Mutating a nanobody against phosphonoacetate hydrolase

Target, phosphonoacetate hydrolase: MSTAPACPQCSLDNTYADGALWICADCGFEWSAAEAPANAVVVRDSNGNVLDAGDTVTVIKDLKVKGSSIPLKQGTVIRNIRLVEDDAEHIEGNSDKIKGLVLKTCFLRKA

Starting nanobody, numbered sequentially along the chain: DVQLVESGGGLVQPGGSLRLSCAASESLSSLSNMAWYRQGPGEQRELVAVIDDEGIEFYADSVKGRFTISRDNAKNMVYLLMSNLRPEDTAVYYCNRNYRLPWGQGTQVTVSS

Here is the predicted structure of the unmutated complex.
């Protein structure tokens, strides 16, 4: 029976225990067993990298913004993102020009 | 979990075309973005193309202009039309919803002269 949890960062199951920690052999992420909830919603960028509140992302294509005549240009940096409860597909943040953005993670890359 | 089944791969000469298909077990009209990824020999899985629930598309630079992603919500299908194929496009192709486990078996595309 498998007792190794999936990595919370990359979702691969090539993980092993080291003392009180689990370690992902693929991405190197380390976590305590108490921090690996079985049903946690994991938010990922377009390349599969895990996103957390406070992270910085970049926009990978020009995006239209509802209610704004200014598009969000490819390469725009969004700092200090916020996660959306029970929503793995969006994050919230601000650019220099546009506040209160809700962005699809499939068009973002973790910086 | 949504079941996703990839098909349509095969052996093709450089410059050729293939259409990959991804059959979803539930309605795509209420699902999130869908994407195609590929993994070449000795490489990590990489993003190829994305289509969101509004039909907005993104393509990796290596395939832009040659590949077209589309979705048919009535048939619960996502497609990847690949044209002008090159040897470096050789890979197992997977469809997935933003890296959610489990991955499907994928479909092998081999471009060889």
């Amino acid at each position: 029976m498998s007792t190794a949890p999936a990595c919370p960062q990359c979702s691969l199951d090539n993980t092993y225990a080291d003392g009180a920690l689990w370690i992902c052999a693929d991405c190197g992420f380390e976590w305590s067993a108490a921090e690996a909830p079985a049903n946690a919603v994991v938010v990922r960028d377009s390349n599969g990298n895990v996103l957390d509140a406070g992270d910085t992302v970049t926009v990978i294509k020009d995006l239209k913004v509802k209610g704004s005549s200014i598009p969000l240009k490819q390469g725009t940096v969004i700092r200090n993102i916020r996660l959306v409860e029970d929503d793995a597909e969006h994050i919230e943040g601000n650019s220099d020009k546009i506040k209160g953005l809700v962005l699809k993670t499939c068009f973002l890359r973790k910086a | 979990d949504v079941q996703l089944v990839e098909s349509g791969g095969g052996l093709v000469q450089p410059g050729g075309s293939l259409r990959l298909s991804c059959a979803a077990s539930e309605s795509l009209s209420s699902l999130s973005n869908m994407a195609w990824y590929r993994q070449g020999p000795g490489e990590q899985r990489e993003l190829v193309a994305v289509i969101d629930d509004e039909g907005i598309e993104f393509y990796a630079d290596s395939v832009k202009g040659r590949f077209t992603i589309s979705r048919d919500n009535a048939k619960n299908m996502v497609y990847l039309l690949m044209s002008n194929l090159r040897p470096e496009d050789t890979a197992v192709y997977y469809c997935n919803r933003n890296y959610r486990l489990p991955w499907g078996q994928g479909t092998q595309v081999t471009v060889s002269s």

All structures and binding outcomes here came from computation, not measurement.

Mutant 1. The starting nanobody took three mutations: asparagine 33 to glycine in CDR1, isoleucine 56 to valine in CDR2 and tyrosine 99 to methionine in CDR3. On the target, Asn33 had rested against Cys106, Ile56 against Lys61 and Phe107, and Tyr99 against Arg44, Asn47 and Gly48, with a hydrogen bond to the Asn47 backbone. The mutant showed better predicted binding and became the template. Gly33 only grazed Cys106, Val56 kept the same partners, and Met99 lay against Asn47 and Gly48 without the hydrogen bond. Elsewhere, the binder's Leu47 left target Ser46, but Tyr37 bonded to that serine's backbone, Val50 reached target Phe107 and Asn98 reached target Asp45. Smaller side chains may have let the nanobody settle differently, though no single mutation could be credited.

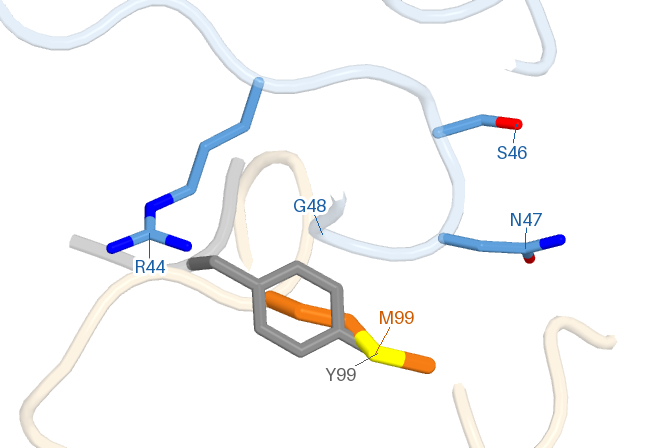
Tyrosine 99 to methionine near target Arg44, Ser46, Asn47 and Gly48, with the old side chain gray, the new one orange and the target's residues blue. Dashes in these pictures mark polar contacts in a single prediction; a bond that most other predictions lack is treated as absent in the text.

Mutant 2. Leucine 31 to isoleucine altered a CDR1 residue that only brushed the target's Glu89. In our computational screen, it was predicted to leave binding about the same, and the template stayed. Ile31 was just as peripheral, so moving the side chain's branch point apparently offered the target nothing new.

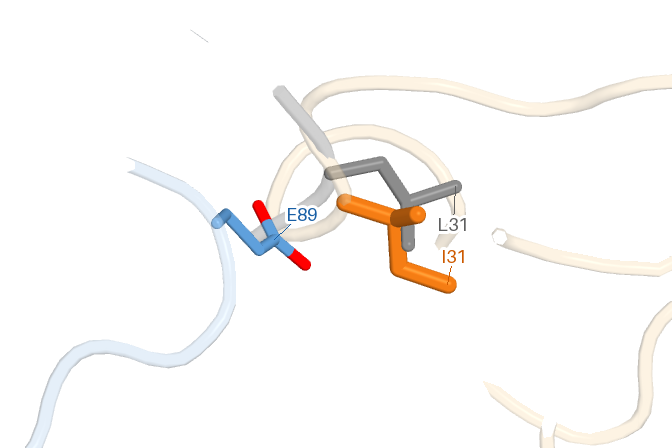
Leucine 31 to isoleucine beside target Glu89.

Mutant 3. Serine 29 to alanine in CDR1 came with valine 56 to threonine and methionine 99 to serine. Ser29 had no stable partner, Val56 lay against target Lys61 and Phe107, and Met99 against target Asn47 and Gly48. The combination was expected to lower affinity and was dropped. Ala29 stayed clear and Thr56 kept valine's partners. Ser99 traded its packing for a hydrogen bond to the Gly48 backbone, and the binder's Asn98 left target Asp45. Replacing nonpolar contact surface with hydroxyls may have been costly, but the mutations were not separated.

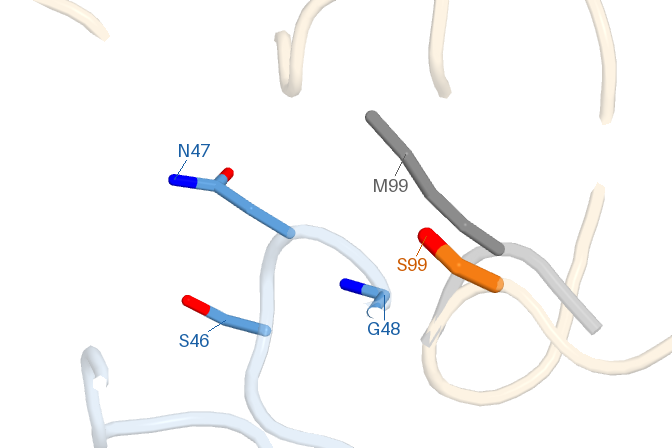
Methionine 99 to serine near target Ser46, Asn47 and Gly48.

Mutant 4. Serine 30 to arginine changed a CDR1 residue that just skimmed the target's Glu89. My read on the prediction was probably no real difference in affinity, and the template was retained. Arginine can pair with glutamate, but Arg30 found no lasting partner on the target and presumably remained in solvent.

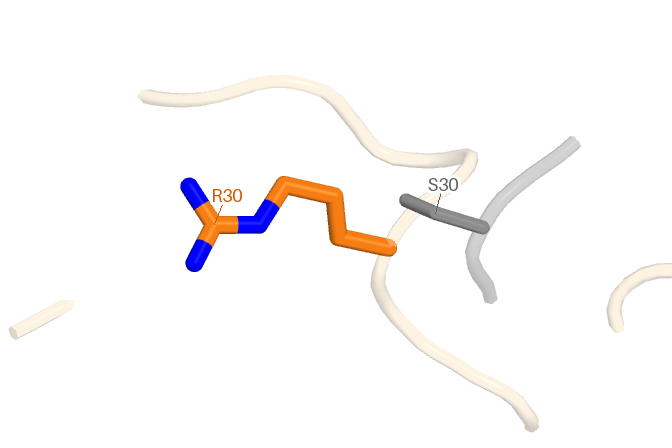
Serine 30 to arginine, with no target residue close enough to be drawn.

Mutant 5. Glycine 33 to phenylalanine put a ring where the binder had only grazed Cys106. Against the target, this made for a better predicted binder, which became the template. Phe33 packed against both Glu89 and Cys106. The binder's Asn98 also gained packing with target Arg44, while Glu54 lost its salt bridge to target Lys104. The ring probably filled space that glycine had left empty, covering the cysteine and the aliphatic part of the glutamate, and this seemed to outweigh the lost ion pair.

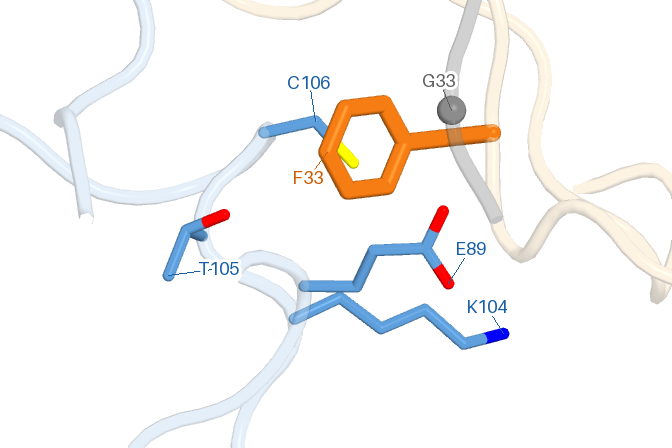
Glycine 33 to phenylalanine among target Glu89, Lys104, Thr105 and Cys106.

Mutant 6. Leucine 31 to isoleucine was tried again, now alongside Phe33, with Leu31 still at the fringe of the target's Glu89. Binding-wise, the mutant was predicted to be impaired and was set aside. Ile31 made the same glancing contact, so the contacts did not explain the loss. A swap that was neutral in one template was not necessarily neutral in another.

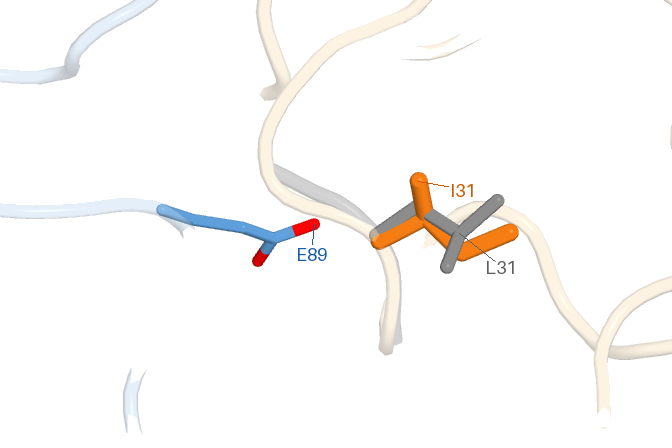
Leucine 31 to isoleucine in the Phe33 template, beside target Glu89.

Mutant 7. Phenylalanine 58 to isoleucine replaced a CDR2 ring that sat against the target's Ile60, Lys61 and Phe107. The mutant showed much poorer predicted binding and was discarded. Ile58 touched the same residues, but the binder lost the Tyr37 hydrogen bond to target Ser46, along with the packing of Val50 on Phe107 and Asn98 on Asp45. A short, branched side chain probably could not stand in for a broad aromatic face in seating the nanobody on this nonpolar patch.

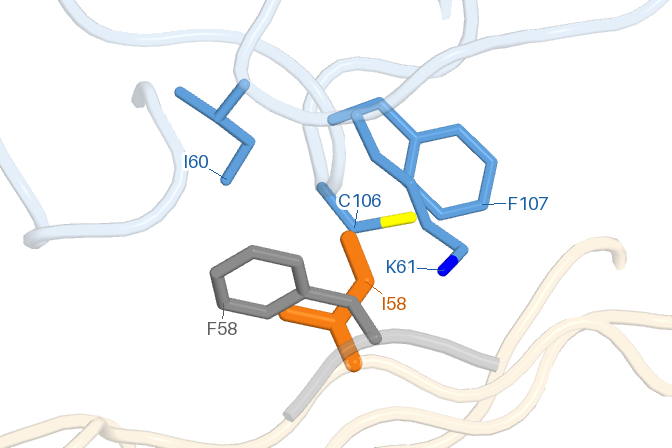
Phenylalanine 58 to isoleucine near target Ile60, Lys61, Cys106 and Phe107.

Mutant 8. Arginine 100 to tyrosine changed a CDR3 residue in light contact with the target's Arg44, Ala88 and Glu89. Our screen predicted that it would greatly weaken binding, so the template stood. Tyr100 packed against Arg44 and Ala88 and hydrogen bonded to the backbone of Val42 and Arg44, while the binder's Leu47 returned to target Ser46. However, binder Ser32 and Glu57 lost their backbone hydrogen bonds to Glu89 and Lys61, and Asp52 stopped packing against Lys104. The local gains seemed to pull CDR1 and CDR2 out of place, and losing a positive charge near Glu89 may also have hurt.

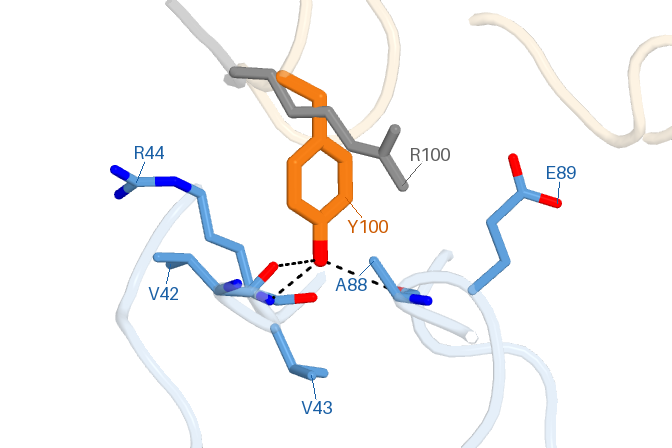
Arginine 100 to tyrosine near target Val42, Arg44, Ala88 and Glu89.

Mutant 9. Phenylalanine 58 to methionine put a flexible chain in place of the ring against target Ile60, Lys61 and Phe107. It was expected to lower affinity and was not kept. Met58 retained those partners and the binder's Phe33 reached target Lys104, but Tyr37 lost its bond to Ser46, Val50 left Phe107 and Val56 left Lys61. The penalty was milder than with isoleucine, perhaps because methionine adapted better to the space. Both results suggested that the ring's shape mattered beyond its hydrophobicity.

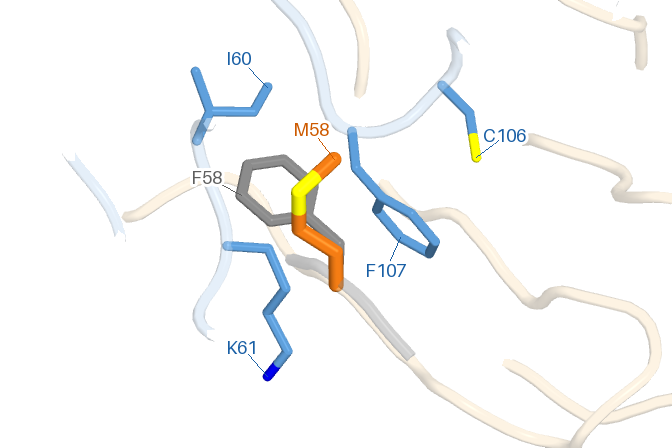
Phenylalanine 58 to methionine near target Ile60, Lys61 and Phe107, with the template laid onto the mutant's pose.

Mutant 10. Serine 30 to alanine was combined with aspartate 52 to asparagine in CDR2 and arginine 97 to glycine in CDR3. Ser30 had no steady partner by then. Asp52 packed against target Lys104 and Phe107 and formed a salt bridge with the lysine, while Arg97 formed one with target Glu89. My read on the prediction was probably a large loss in affinity, and the mutant was dropped. It could not be placed reliably on the target. Removing the charges that complemented Lys104 and Glu89 was the likeliest cause, though each mutation's share remained unknown.

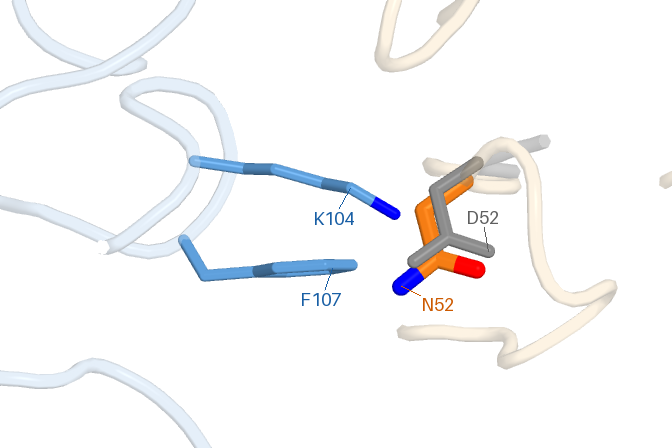
Aspartate 52 to asparagine near target Lys104 and Phe107, with the mutant laid onto the template's pose.

Mutant 11. Valine 50 to serine changed a CDR2 residue nestled against the target's Cys106 and Phe107. This made for a far worse predicted binder, and the template remained. No convincing binding arrangement emerged, leaving no new contacts to inspect. Serine would probably leave a gap and bury a hydroxyl against largely nonpolar side chains, a poor trade in the middle of an interface.

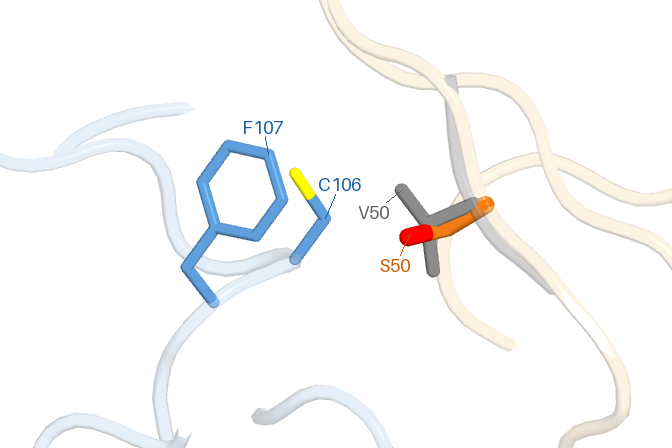
Valine 50 to serine near target Cys106 and Phe107, with the mutant laid onto the template's pose.

Mutant 12. Methionine 99 to leucine introduced a branch in the side chain lying along target Asn47 and Gly48. Binding was predicted to be severely impaired, and methionine stayed. Leu99 packed against Arg44 instead, while the binder's Asn98 left target Asp45 and Ser32 lost its backbone bond to target Glu89. Methionine's slender reach may have suited this loop better, which would also fit the loss of packing with serine in mutant 3.

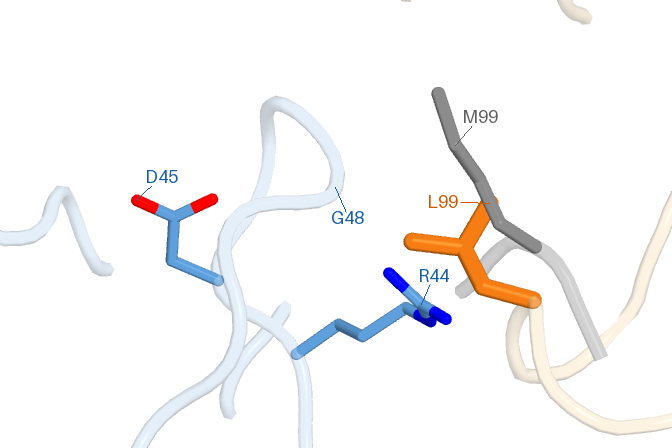
Methionine 99 to leucine near target Arg44, Asp45 and Gly48, with the template laid onto the mutant's pose.

Mutant 13. Valine 56 to tryptophan enlarged a residue tucked against the target's Lys61 and Phe107. The mutant showed far poorer predicted binding and was not carried forward. Trp56 kept Phe107 but left Lys61 for Leu63 and Lys64, and the binder's neighboring Glu57 lost its backbone hydrogen bond to Lys61. The indole was probably too bulky to let CDR2 lie close against the target's loop.

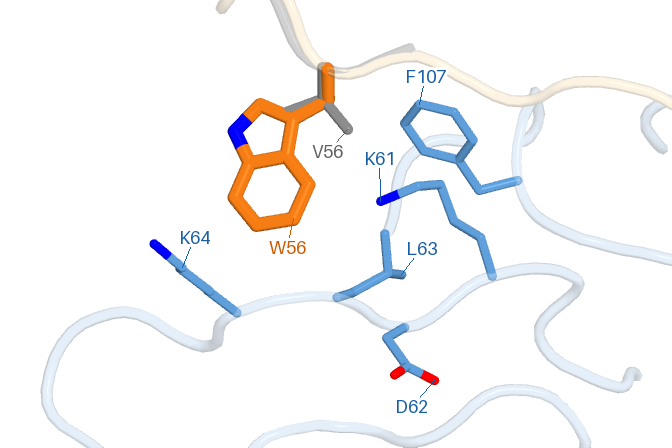
Valine 56 to tryptophan near target Lys61, Leu63, Lys64 and Phe107.

Mutant 14. Asparagine 98 to glycine altered a CDR3 residue that packed against target Arg44 and Asp45 and hydrogen bonded to the Arg44 backbone and to both the backbone and side chain of Thr105. The screen predicted a sharp weakening of binding, and the template was kept. Gly98 made only faint contact with Arg44, Asp45, Ser46 and Gly48. The binder's Ser32 and Glu57 lost their backbone bonds, and Asp52 its packing against target Lys104. Asparagine's amide, both donor and acceptor, had probably anchored CDR3 between two stretches of the target.

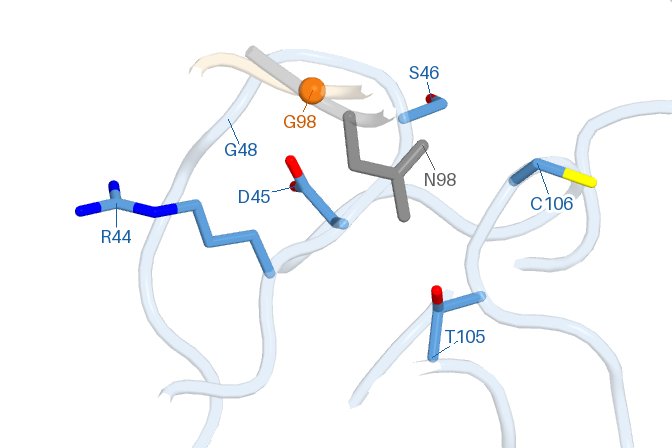
Asparagine 98 to glycine among target Arg44, Asp45, Ser46, Gly48, Thr105 and Cys106.

Mutant 15. Valine 50 to proline, aspartate 52 to tyrosine and valine 56 to alanine all fell in CDR2. Each original residue touched target Phe107; Val50 also met Cys106, Asp52 paired with Lys104, and Val56 met Lys61. Together the mutations were expected to lower affinity greatly, and they were discarded. The model found no dependable placement. Proline could have distorted the strand, tyrosine removed a complementary charge and alanine offered less surface, but none could be singled out.

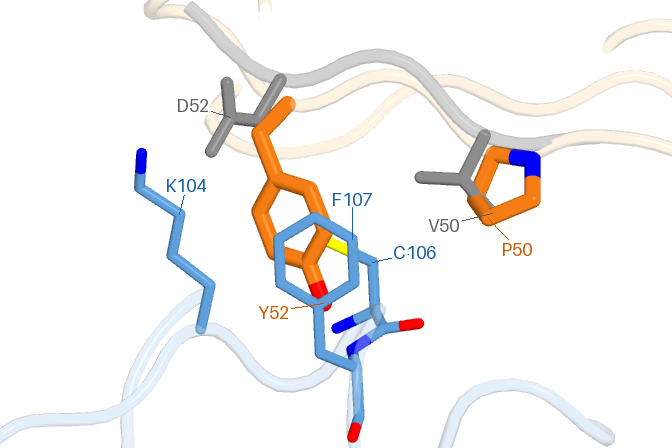
Aspartate 52 to tyrosine and valine 50 to proline near target Lys104, Cys106 and Phe107, with the mutant laid onto the template's pose.

Mutant 16. Valine 50 to isoleucine accompanied asparagine 98 to histidine and arginine 100 to tyrosine. On the target, Val50 touched Cys106 and Phe107, Asn98 held Arg44, Asp45 and Thr105, and Arg100 brushed Arg44, Ala88 and Glu89. I read the prediction as a probable large loss in affinity, and the template stayed. Ile50 kept valine's partners. His98 bonded to the Asp45 backbone and packed against Asp45, Ser46 and Cys106, giving up the bonds to Arg44 and Thr105. Tyr100 again packed against Arg44 and Ala88 and bonded to nearby backbone. The binder's Glu54 regained its salt bridge to Lys104, but Asp52 lost its packing there, and Ser32 lost its packing and backbone bond with Glu89. Tyr100 had been damaging alone, so the other mutations could not be judged individually.

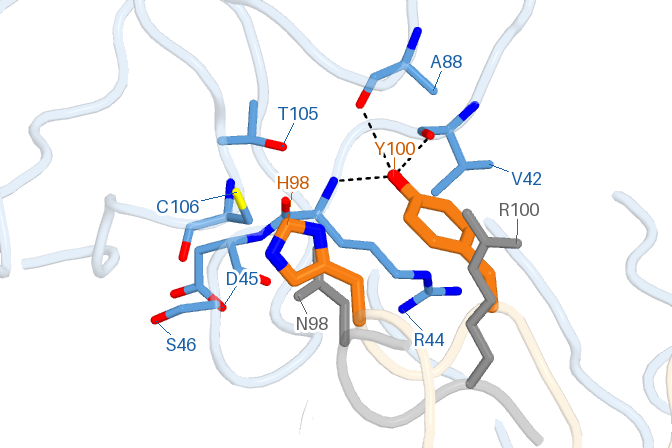
Asparagine 98 to histidine and arginine 100 to tyrosine near target Val42, Arg44, Asp45, Ser46, Ala88 and Cys106, with the template laid onto the mutant's pose.

The best design was mutant 5, which differed from the start by asparagine 33 to phenylalanine, isoleucine 56 to valine and tyrosine 99 to methionine. It was predicted to bind far better than the starting nanobody, with moderate confidence in the modelled interface.

Final nanobody: DVQLVESGGGLVQPGGSLRLSCAASESLSSLSFMAWYRQGPGEQRELVAVIDDEGVEFYADSVKGRFTISRDNAKNMVYLLMSNLRPEDTAVYYCNRNMRLPWGQGTQVTVSS

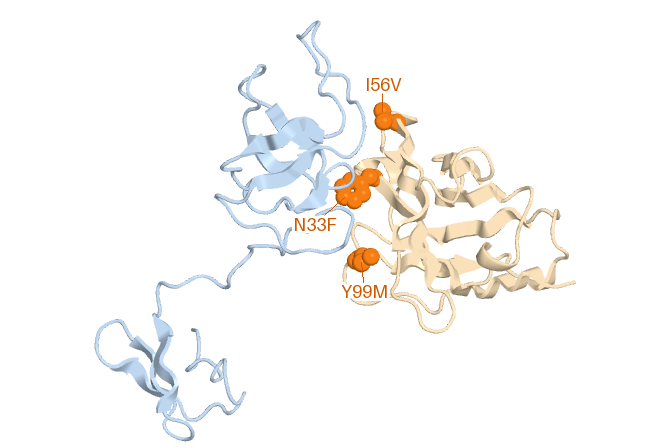
The final complex, with the target pale blue, the binder pale orange and the side chains that differ from the start as orange spheres.

The predictions favored a binder that covered the target's Cys106, Phe107 and Ile60 with well-fitted nonpolar side chains: aromatic rings at 33 and 58, and compact aliphatic residues at 50 and 56. Around these, the best design paired binder Asp52 and Asp53 with target Lys104, and Arg97 with Glu89, although these charges were never tested singly. Hydrogen bonds ran from binder Ser32, Tyr37 and Glu57 to target Glu89, Ser46 and Lys61, respectively. In CDR3, the predictions favored an asparagine at 98 to link Arg44 and Thr105, and an unbranched methionine at 99 along Asn47 and Gly48.

They argued against serine at 50, losing the ring at 58, tryptophan at 56, glycine at 98, leucine at 99 and tyrosine at 100, and the changes tried at 29 to 31 brought no benefit. New contacts were generally not worth having when they cost the backbone hydrogen bonds that seated the rest of the nanobody.